User: The target is a bacterial response regulator.

Target sequence: MPNKILIVEDNDNNRRLFQDILSFHGHEVAVASDGQEGVALARQLMPDLVLMDIQMPGMDGMSAGCQLKADPATRGLRIIALTSFAMQGDEAKFLAAGFDGYLSKPVSTRELPILVKKWLEATP

Starting nanobody, with both chains numbered sequentially: QVQLQESGGGLVQAGGSLRLSCAKSGRPSSDYSYGWFRQAPGKEREFVAAILSVGDITNYADSVKGRFTILRDKGMNTAYLQMNSLEPEDTAVYYCAAHRYGGSSGRSKIFWGQGTQVTVSS

Folding the sequences together gives this model.
């Protein structure tokens, strides 16, 4: 049975890219173009994994992730931050917000399916 | 329903070349991305190469990078895999796949071809 992945990303080319690659690797992939849509779809779909771009206009990914983690219905979702941040302490911010991991941009299209598989397999 | 037909497989000596073709049925469309996968006996199907609908961005497995080239002809609903410097380890059934961006539906679907055998003799 395929795993469900939600990608929240404001860049149209990146949304298409990520859906294409992960669909080729056997996943069901939905996309959202902003944080508000991302929160709504996460609630509707209850995906096995959320890839959340942090730097988005409007409701940013940190706010969207925090909202999902604050809601008992969605706090169990596995949410990985997509971020350009390379500063020391960025990981601590994501952990404090309840994110389950992060991935530095630019995202390698070769590595992405491998990393996604690892995250989906990392169950308690 | 989208159907894919591979052709161009066969037997070749190590160091040789082959070009695989994948013809997609239906109206020509620039919305499709194409991928090539391969499966050796007793192994799982593995990714080889993709050419995406966005900007014809290409992506390759490390084992074939520099030797294989994926190409597409949007006007003819066709994708190609040029395979150079073939090695016995490239022996497998090669499958074409196509994907159309599905947006928020989560219902995007991969269409698979029936496969074409490539055998590289030492």
């Amino acid at each position: 049975m395929p795993n469900k992945i939600l990608i929240v990303e404001d860049n149209d080319n990146n949304r298409r890219l990520f859906q294409d690659i992960l669909s080729f690797h056997g996943h069901e992939v939905a996309v959202a173009s902003d944080g508000q849509e991302g929160v709504a779809l996460a609630r509707q779909l209850m995906p096995d994994l959320v890839l959340m771009d942090i730097q988005m206009p409007g409701m940013d990914g940190m706010s969207a992730g925090c909202q999902l983690k604050a809601d008992p219905a969605t706090r169990g979702l596995r949410i990985i931050a997509l971020t350009s941040f390379a500063m020391q302490g960025d990981e601590a911010k994501f952990l404090a917000a309840g994110f389950d991991g992060y991935l530095s941009k630019p995202v390698s299209t070769r590595e992405l399916p491998i990393l996604v598989k690892k995250w989906l397999e990392a169950t308690p | 329903q989208v159907q894919l037909q591979e052709s161009g497989g066969g037997l070749v000596q190590a160091g040789g070349s082959l070009r695989l073709s994948c013809a997609k049925s239906g109206r020509p469309s620039s919305d499709y991305s194409y991928g090539w996968f391969r499966q050796a006996p007793g192994k799982e199907r593995e990714f080889v190469a993709a050419i995406l609908s966005v900007g014809d961005i290409t992506n390759y497995a490390d084992s074939v990078k520099g030797r294989f080239t994926i190409l597409r002809d949007k006007g003819m609903n066709t994708a190609y895999l040029q395979m150079n410097s073939l090695e016995p380890e490239d022996t497998a059934v090669y499958y074409c796949a196509a994907h159309r961006y599905g947006g928020s539906s989560g219902r995007s679907k991969i269409f698979w071809g029936q496969g074409t055998q490539v055998t590289v003799s030492s």

All structures and binding effects here are computed estimates, untested by experiment.

The first trial is S33I+G35F in the binder's CDR1. Ser33 hydrogen-bonds to target Asp20 and rests against Phe24, which Gly35 only grazes. What happens?

Reply: Predicted binding is much weaker, so the starting design remains the template. The variant has no reliably modeled binding position. Crowding near target Phe24 and the loss of a hydroxyl are plausible causes, but the replacements cannot be separated.

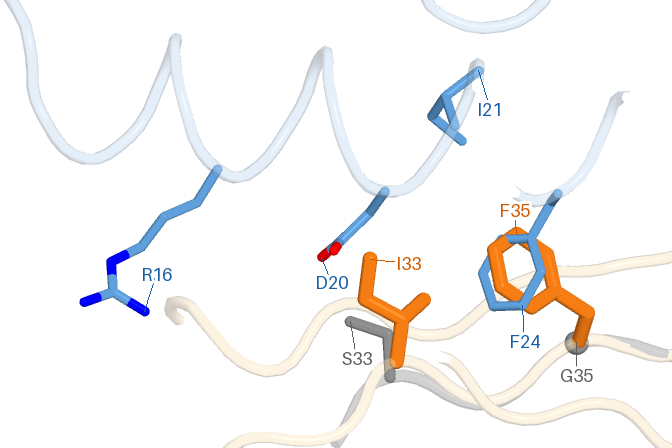
S33I+G35F overlaid on the template's pose near target Asp20 and Phe24, with old side chains gray, new ones orange and target residues blue. The close-ups each come from a single predicted structure, whose polar contacts are dashed; only those that persist from model to model count as bonds in the text.

User: What about H99L+Y101S in CDR3? His99 contacts target Gln19, Asp20, Ser23 and Phe24, hydrogen-bonding to Asp20 and Ser23. Tyr101 lies against target Arg16, Gln19 and Val31.

Reply: The pair brings a predicted gain and becomes the template. Leu99 packs against target Asp20 and Phe24, while Ser101 touches Arg16 and hydrogen-bonds to Asp20. Leucine may suit the aromatic ring while serine takes over the polar role, though neither is tested alone.

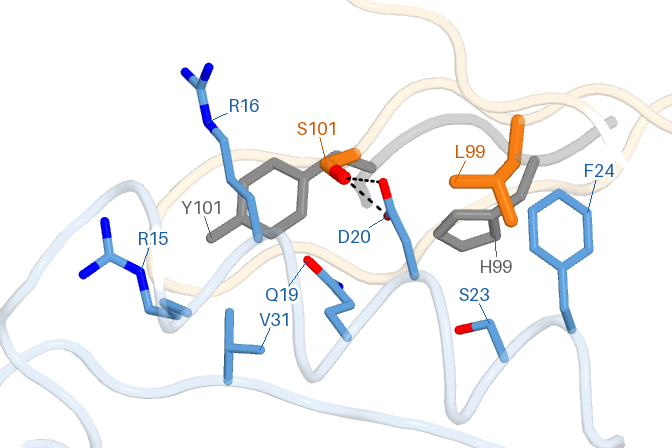
H99L+Y101S with target Arg16, Gln19, Asp20 and Phe24.

User: Next is L99H+S105R in CDR3. Leu99 touches target Asp20 and Phe24, and Ser105 hydrogen-bonds to target Glu37.

Reply: Predicted binding is weaker, and the template stays. His99 recovers its hydrogen bonds to target Asp20 and Ser23, but Arg105 lies against target Leu41 without pairing with Glu37. Binder Gly106 also loses its backbone bond to target Gln19. Either replacement could be responsible.

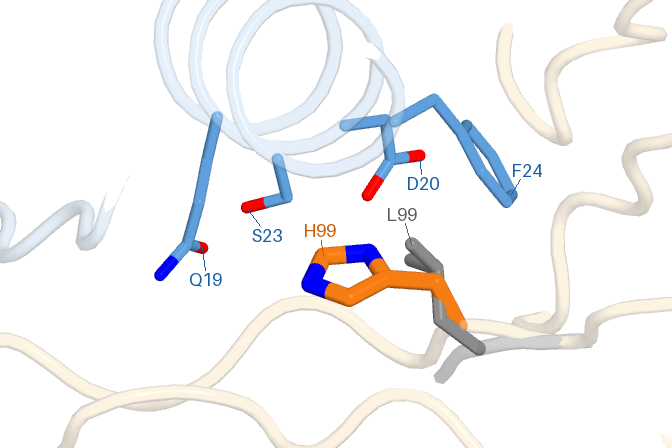
L99H with target Gln19, Asp20, Ser23 and Phe24.

User: How does Y34F+N59Q fare? Tyr34 in CDR1 brushes target Phe24. Asn59 in CDR2 touches target Ile21 and hydrogen-bonds to His25 and the Thr109 backbone.

Reply: It is predicted to be tolerated, with no advantage, and is not kept. Binder Phe34 still only brushes the target. Gln59 retains the contacts with target Ile21 and Thr109 but loses His25, suggesting that this bond and the tyrosine hydroxyl are dispensable.

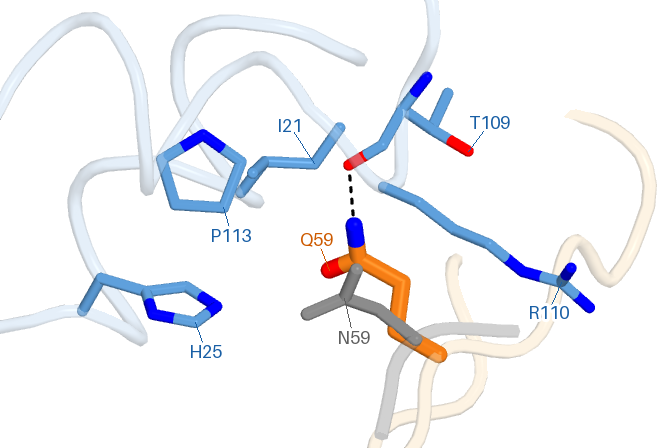
N59Q with target Ile21, His25 and Thr109.

User: And L99Q+G102A in CDR3? Leu99 sits against target Asp20 and Phe24, while Gly102 hardly reaches target Gln19.

Reply: Predicted binding is about the same, so the template stands. Gln99 keeps both contacts and adds a hydrogen bond to the target's Asp20 backbone, while Ala102 remains peripheral. Position 99 apparently accepts a polar side chain of roughly leucine's size.

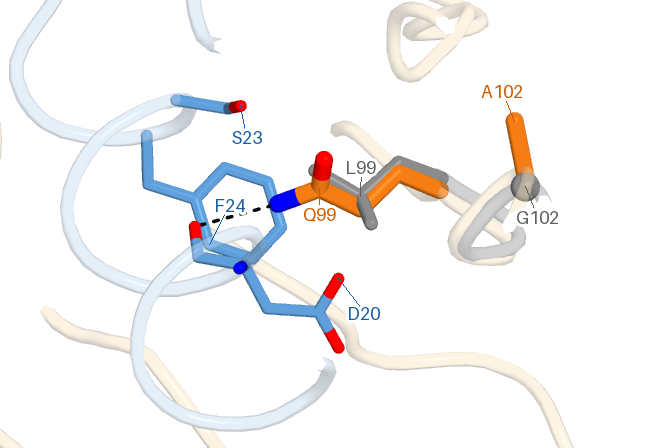
L99Q+G102A with target Asp20, Ser23 and Phe24.

User: What does Y34V do, given that binder Tyr34 only skims target Phe24?

Reply: It is predicted to be damaging and is dropped. Val34 skims the same residue, so the contacts do not explain the result. Since phenylalanine is tolerated, an aromatic ring here may support the nanobody's own structure.

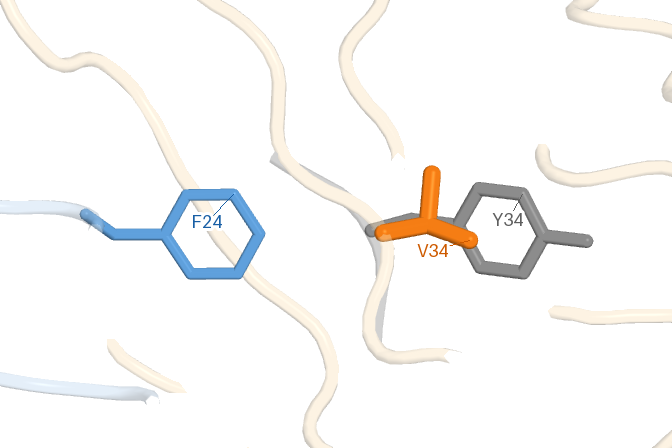
Y34V with target Phe24.

User: The next trial is S105I, at the CDR3 serine that hydrogen-bonds to target Glu37.

Reply: There is no clear predicted change, and serine stays. Ile105 packs against target Glu37 and Leu41, while binder Gly106 loses its bond to target Gln19. The added packing may simply offset the lost hydrogen bonds.

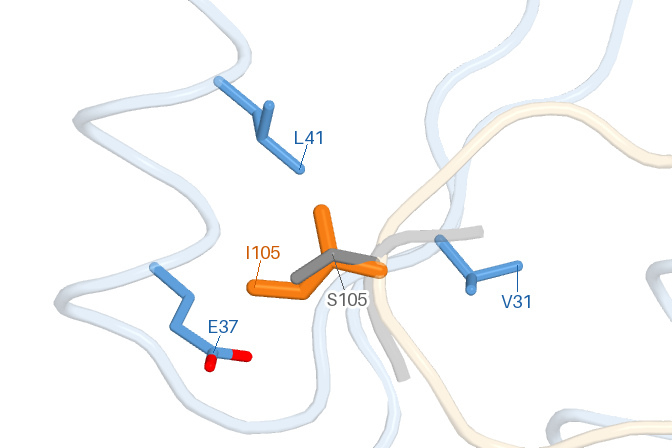
S105I with target Val31, Glu37 and Leu41.

User: What about R107L? Arg107 in CDR3 forms a salt bridge with target Glu28.

Reply: The replacement is predicted to be neutral and is not carried forward. Leu107 lies along the target strand at Glu28, Val29 and Ala30, and binder Ser101 and Ser108 gain hydrogen bonds. These contacts seem to compensate for the salt bridge.

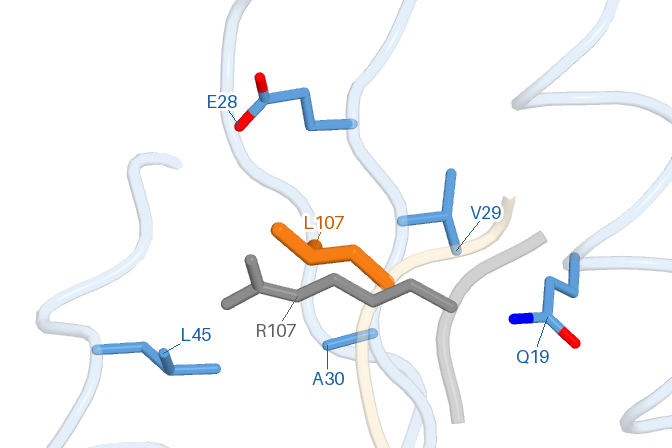
R107L with target Glu28, Val29 and Ala30.

User: How about S33L? Ser33 in CDR1 hydrogen-bonds to target Asp20 and packs against it and Phe24.

Reply: The predicted loss is large, so Ser33 stays. No dependable pose emerges, as with S33I+G35F, but here a single replacement is enough. Leucine cannot hydrogen-bond to the target's carboxylate and is probably too bulky for the space.

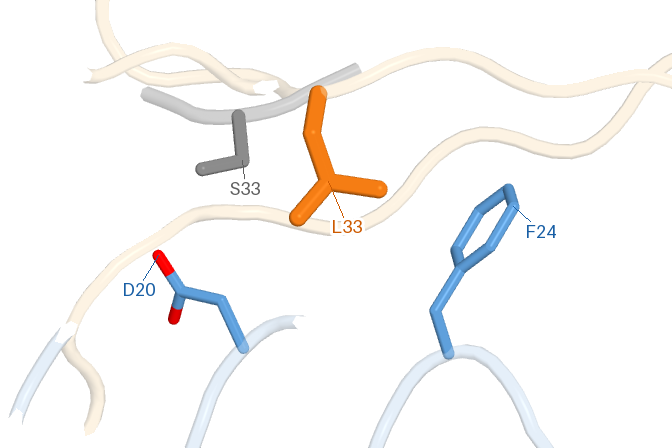
S33L with target Asp20 and Phe24.

User: Next comes V54I in CDR2, where the valine touches target Asn13.

Reply: Predicted binding weakens, and valine is retained. Ile54 contacts target Leu17 instead, while binder Leu52 loses its own contact with Leu17. The extra carbon may disturb how the loop sits on this helix.

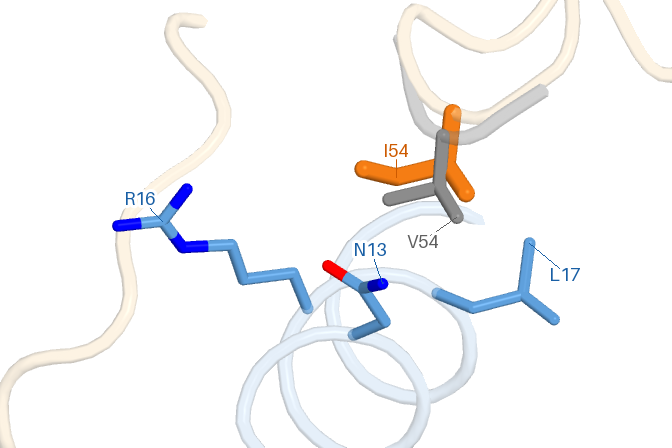
V54I with target Asn13, Arg16 and Leu17.

User: What follows from S104G+S108Q in CDR3? Ser104 has only faint contacts, including target Val31 and Glu37, and Ser108 grazes target Gln19, Asp20 and Ser23.

Reply: The combination is predicted to be advantageous and becomes the template. Gln108 packs against target Gln19 and hydrogen-bonds to Asp20 and Ser23, and binder Ser101 gains a bond to target Arg16. Gly104 stays marginal. Glutamine's reach and glycine's flexibility could both contribute.

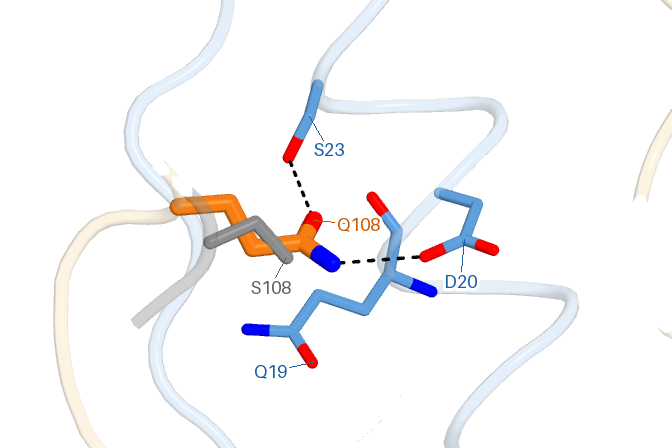
S108Q with target Gln19, Asp20 and Ser23.

User: And R107P? In this template, binder Arg107 rests against target Glu28.

Reply: Predicted binding is stronger, and proline joins the template. Pro107 packs against target Glu28 and Val29, and binder Ser105 now bonds to target Val31 backbone to backbone. Leucine also covers this strand without a gain, albeit in an earlier template, so proline's shaping of the loop may be what counts.

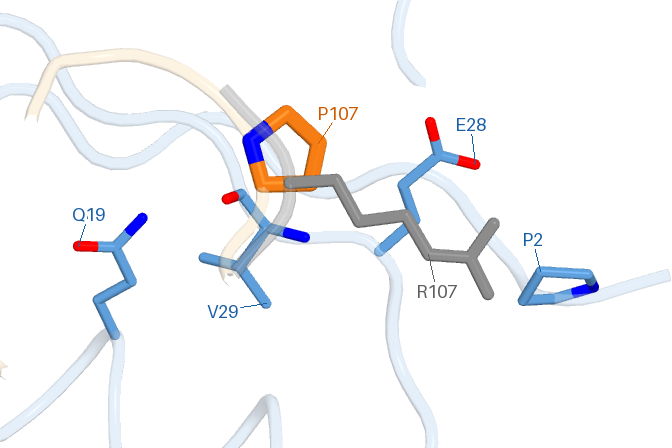
R107P with target Glu28 and Val29.

User: What happens with L99F, where the CDR3 leucine meets target Asp20 and Phe24?

Reply: It is predicted to be severely damaging and is discarded. The modeling finds no convincing arrangement of the complex. The site accommodates leucine, glutamine and histidine, so the larger phenyl ring probably exceeds the available room.

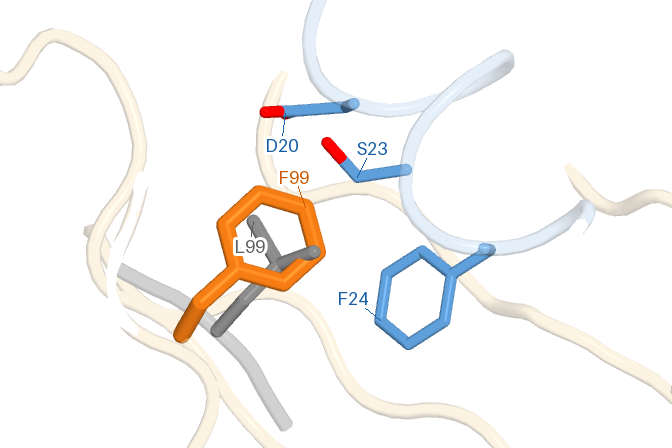
L99F with target Asp20, Ser23 and Phe24.

User: How does L52Y fare? Leu52 in CDR2 packs against target Leu17, Ile21 and Phe24.

Reply: This gives a predicted gain and a new template. Tyr52 keeps all those contacts and adds target Asp20, while binder Asn59 shifts from target Ile21 and His25 toward Thr109. The broad ring likely covers this largely hydrophobic helix face more fully.

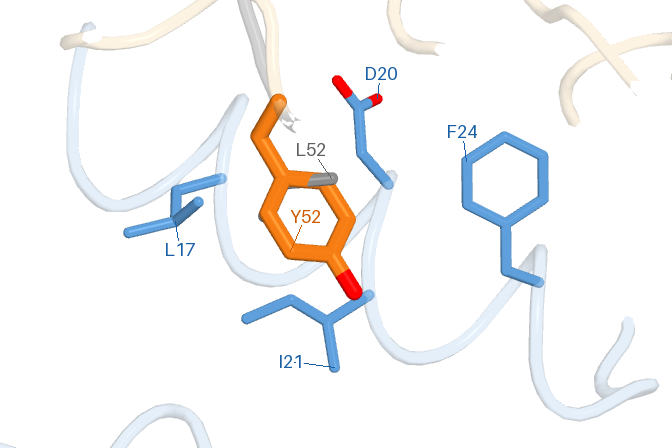
L52Y with target Leu17, Asp20, Ile21 and Phe24.

User: Next is G102D+I110L in CDR3. Gly102 brushes target Arg16, and Ile110 leans on target Phe24.

Reply: The result is a predicted loss, leaving the template unchanged. Leu110 touches target Ser23 and Phe24, but Asp102 finds no lasting partner. Binder Ser53 and Ser101 lose hydrogen bonds to target Arg16, although Ser101 gains one through its backbone. That rearrangement may be the cost, but neither replacement is isolated.

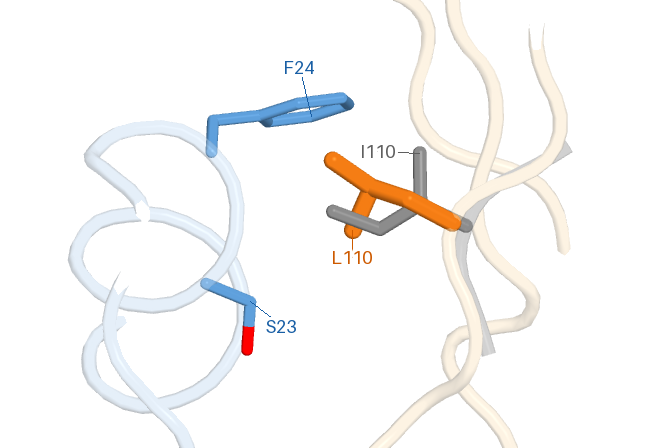
I110L with target Ser23 and Phe24.

User: What about S33G+Y34D in CDR1? Ser33 hydrogen-bonds to target Asp20 and touches Phe24, which Tyr34 only grazes.

Reply: Predicted binding is far weaker, and the pair is rejected. Gly33 loses the bond to target Asp20, and both new residues scarcely reach Phe24. The missing hydroxyl and the swap of an aromatic ring for a charge could each do harm.

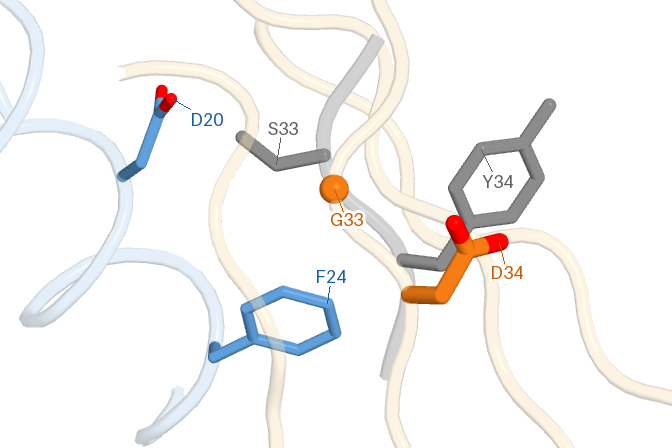
S33G+Y34D with target Asp20 and Phe24.

User: Which design comes out best?

Reply: The one carrying L52Y+H99L+Y101S+S104G+R107P+S108Q. Its predicted binding is far stronger than the starting design's, and its interface is modeled with confidence.

Final sequence: QVQLQESGGGLVQAGGSLRLSCAKSGRPSSDYSYGWFRQAPGKEREFVAAIYSVGDITNYADSVKGRFTILRDKGMNTAYLQMNSLEPEDTAVYYCAALRSGGGSGPQKIFWGQGTQVTVSS

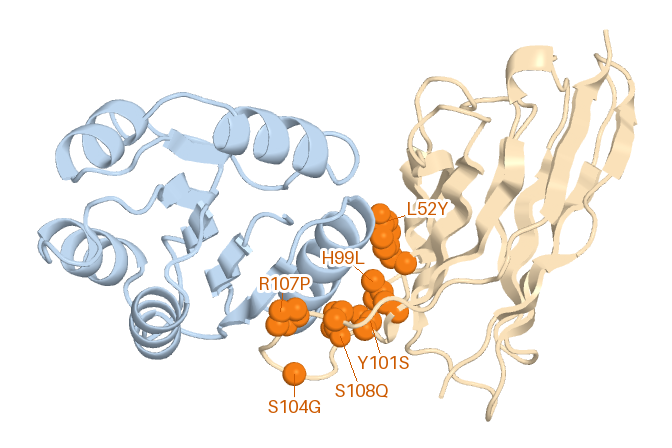
The final complex, with the target pale blue, the binder pale orange and the side chains that differ from the start as orange spheres.

User: What does this target want from a binder?

Reply: The predictions favor a closely fitted hydrophobic surround for target Phe24, supplied by binder Phe37, Ala50, Tyr52, Leu99 and Ile110. Binder position 52 benefits from tyrosine, whereas 99 suits a medium side chain such as leucine or glutamine.

Beside that patch, the models favor small hydrogen-bonding side chains: binder Ser33 and Ser101 for target Asp20, and Ser53 and Ser101 for target Arg16. Binder Gln108 rests on target Gln19, and Pro107 appears to help set CDR3 along the target strand from Glu28 to Val31. At the edge, binder Asn59 bonds to target Thr109 and Asp62 pairs with target Arg110, though Asp62 is never varied.

The predictions argue against bulk at binder position 33, phenylalanine at 99, isoleucine in place of Val54 and removing the aromatic ring at 34. They also give little reason to add contacts for their own sake, since the extra packing from leucine at 107 or isoleucine at 105 brings no predicted gain.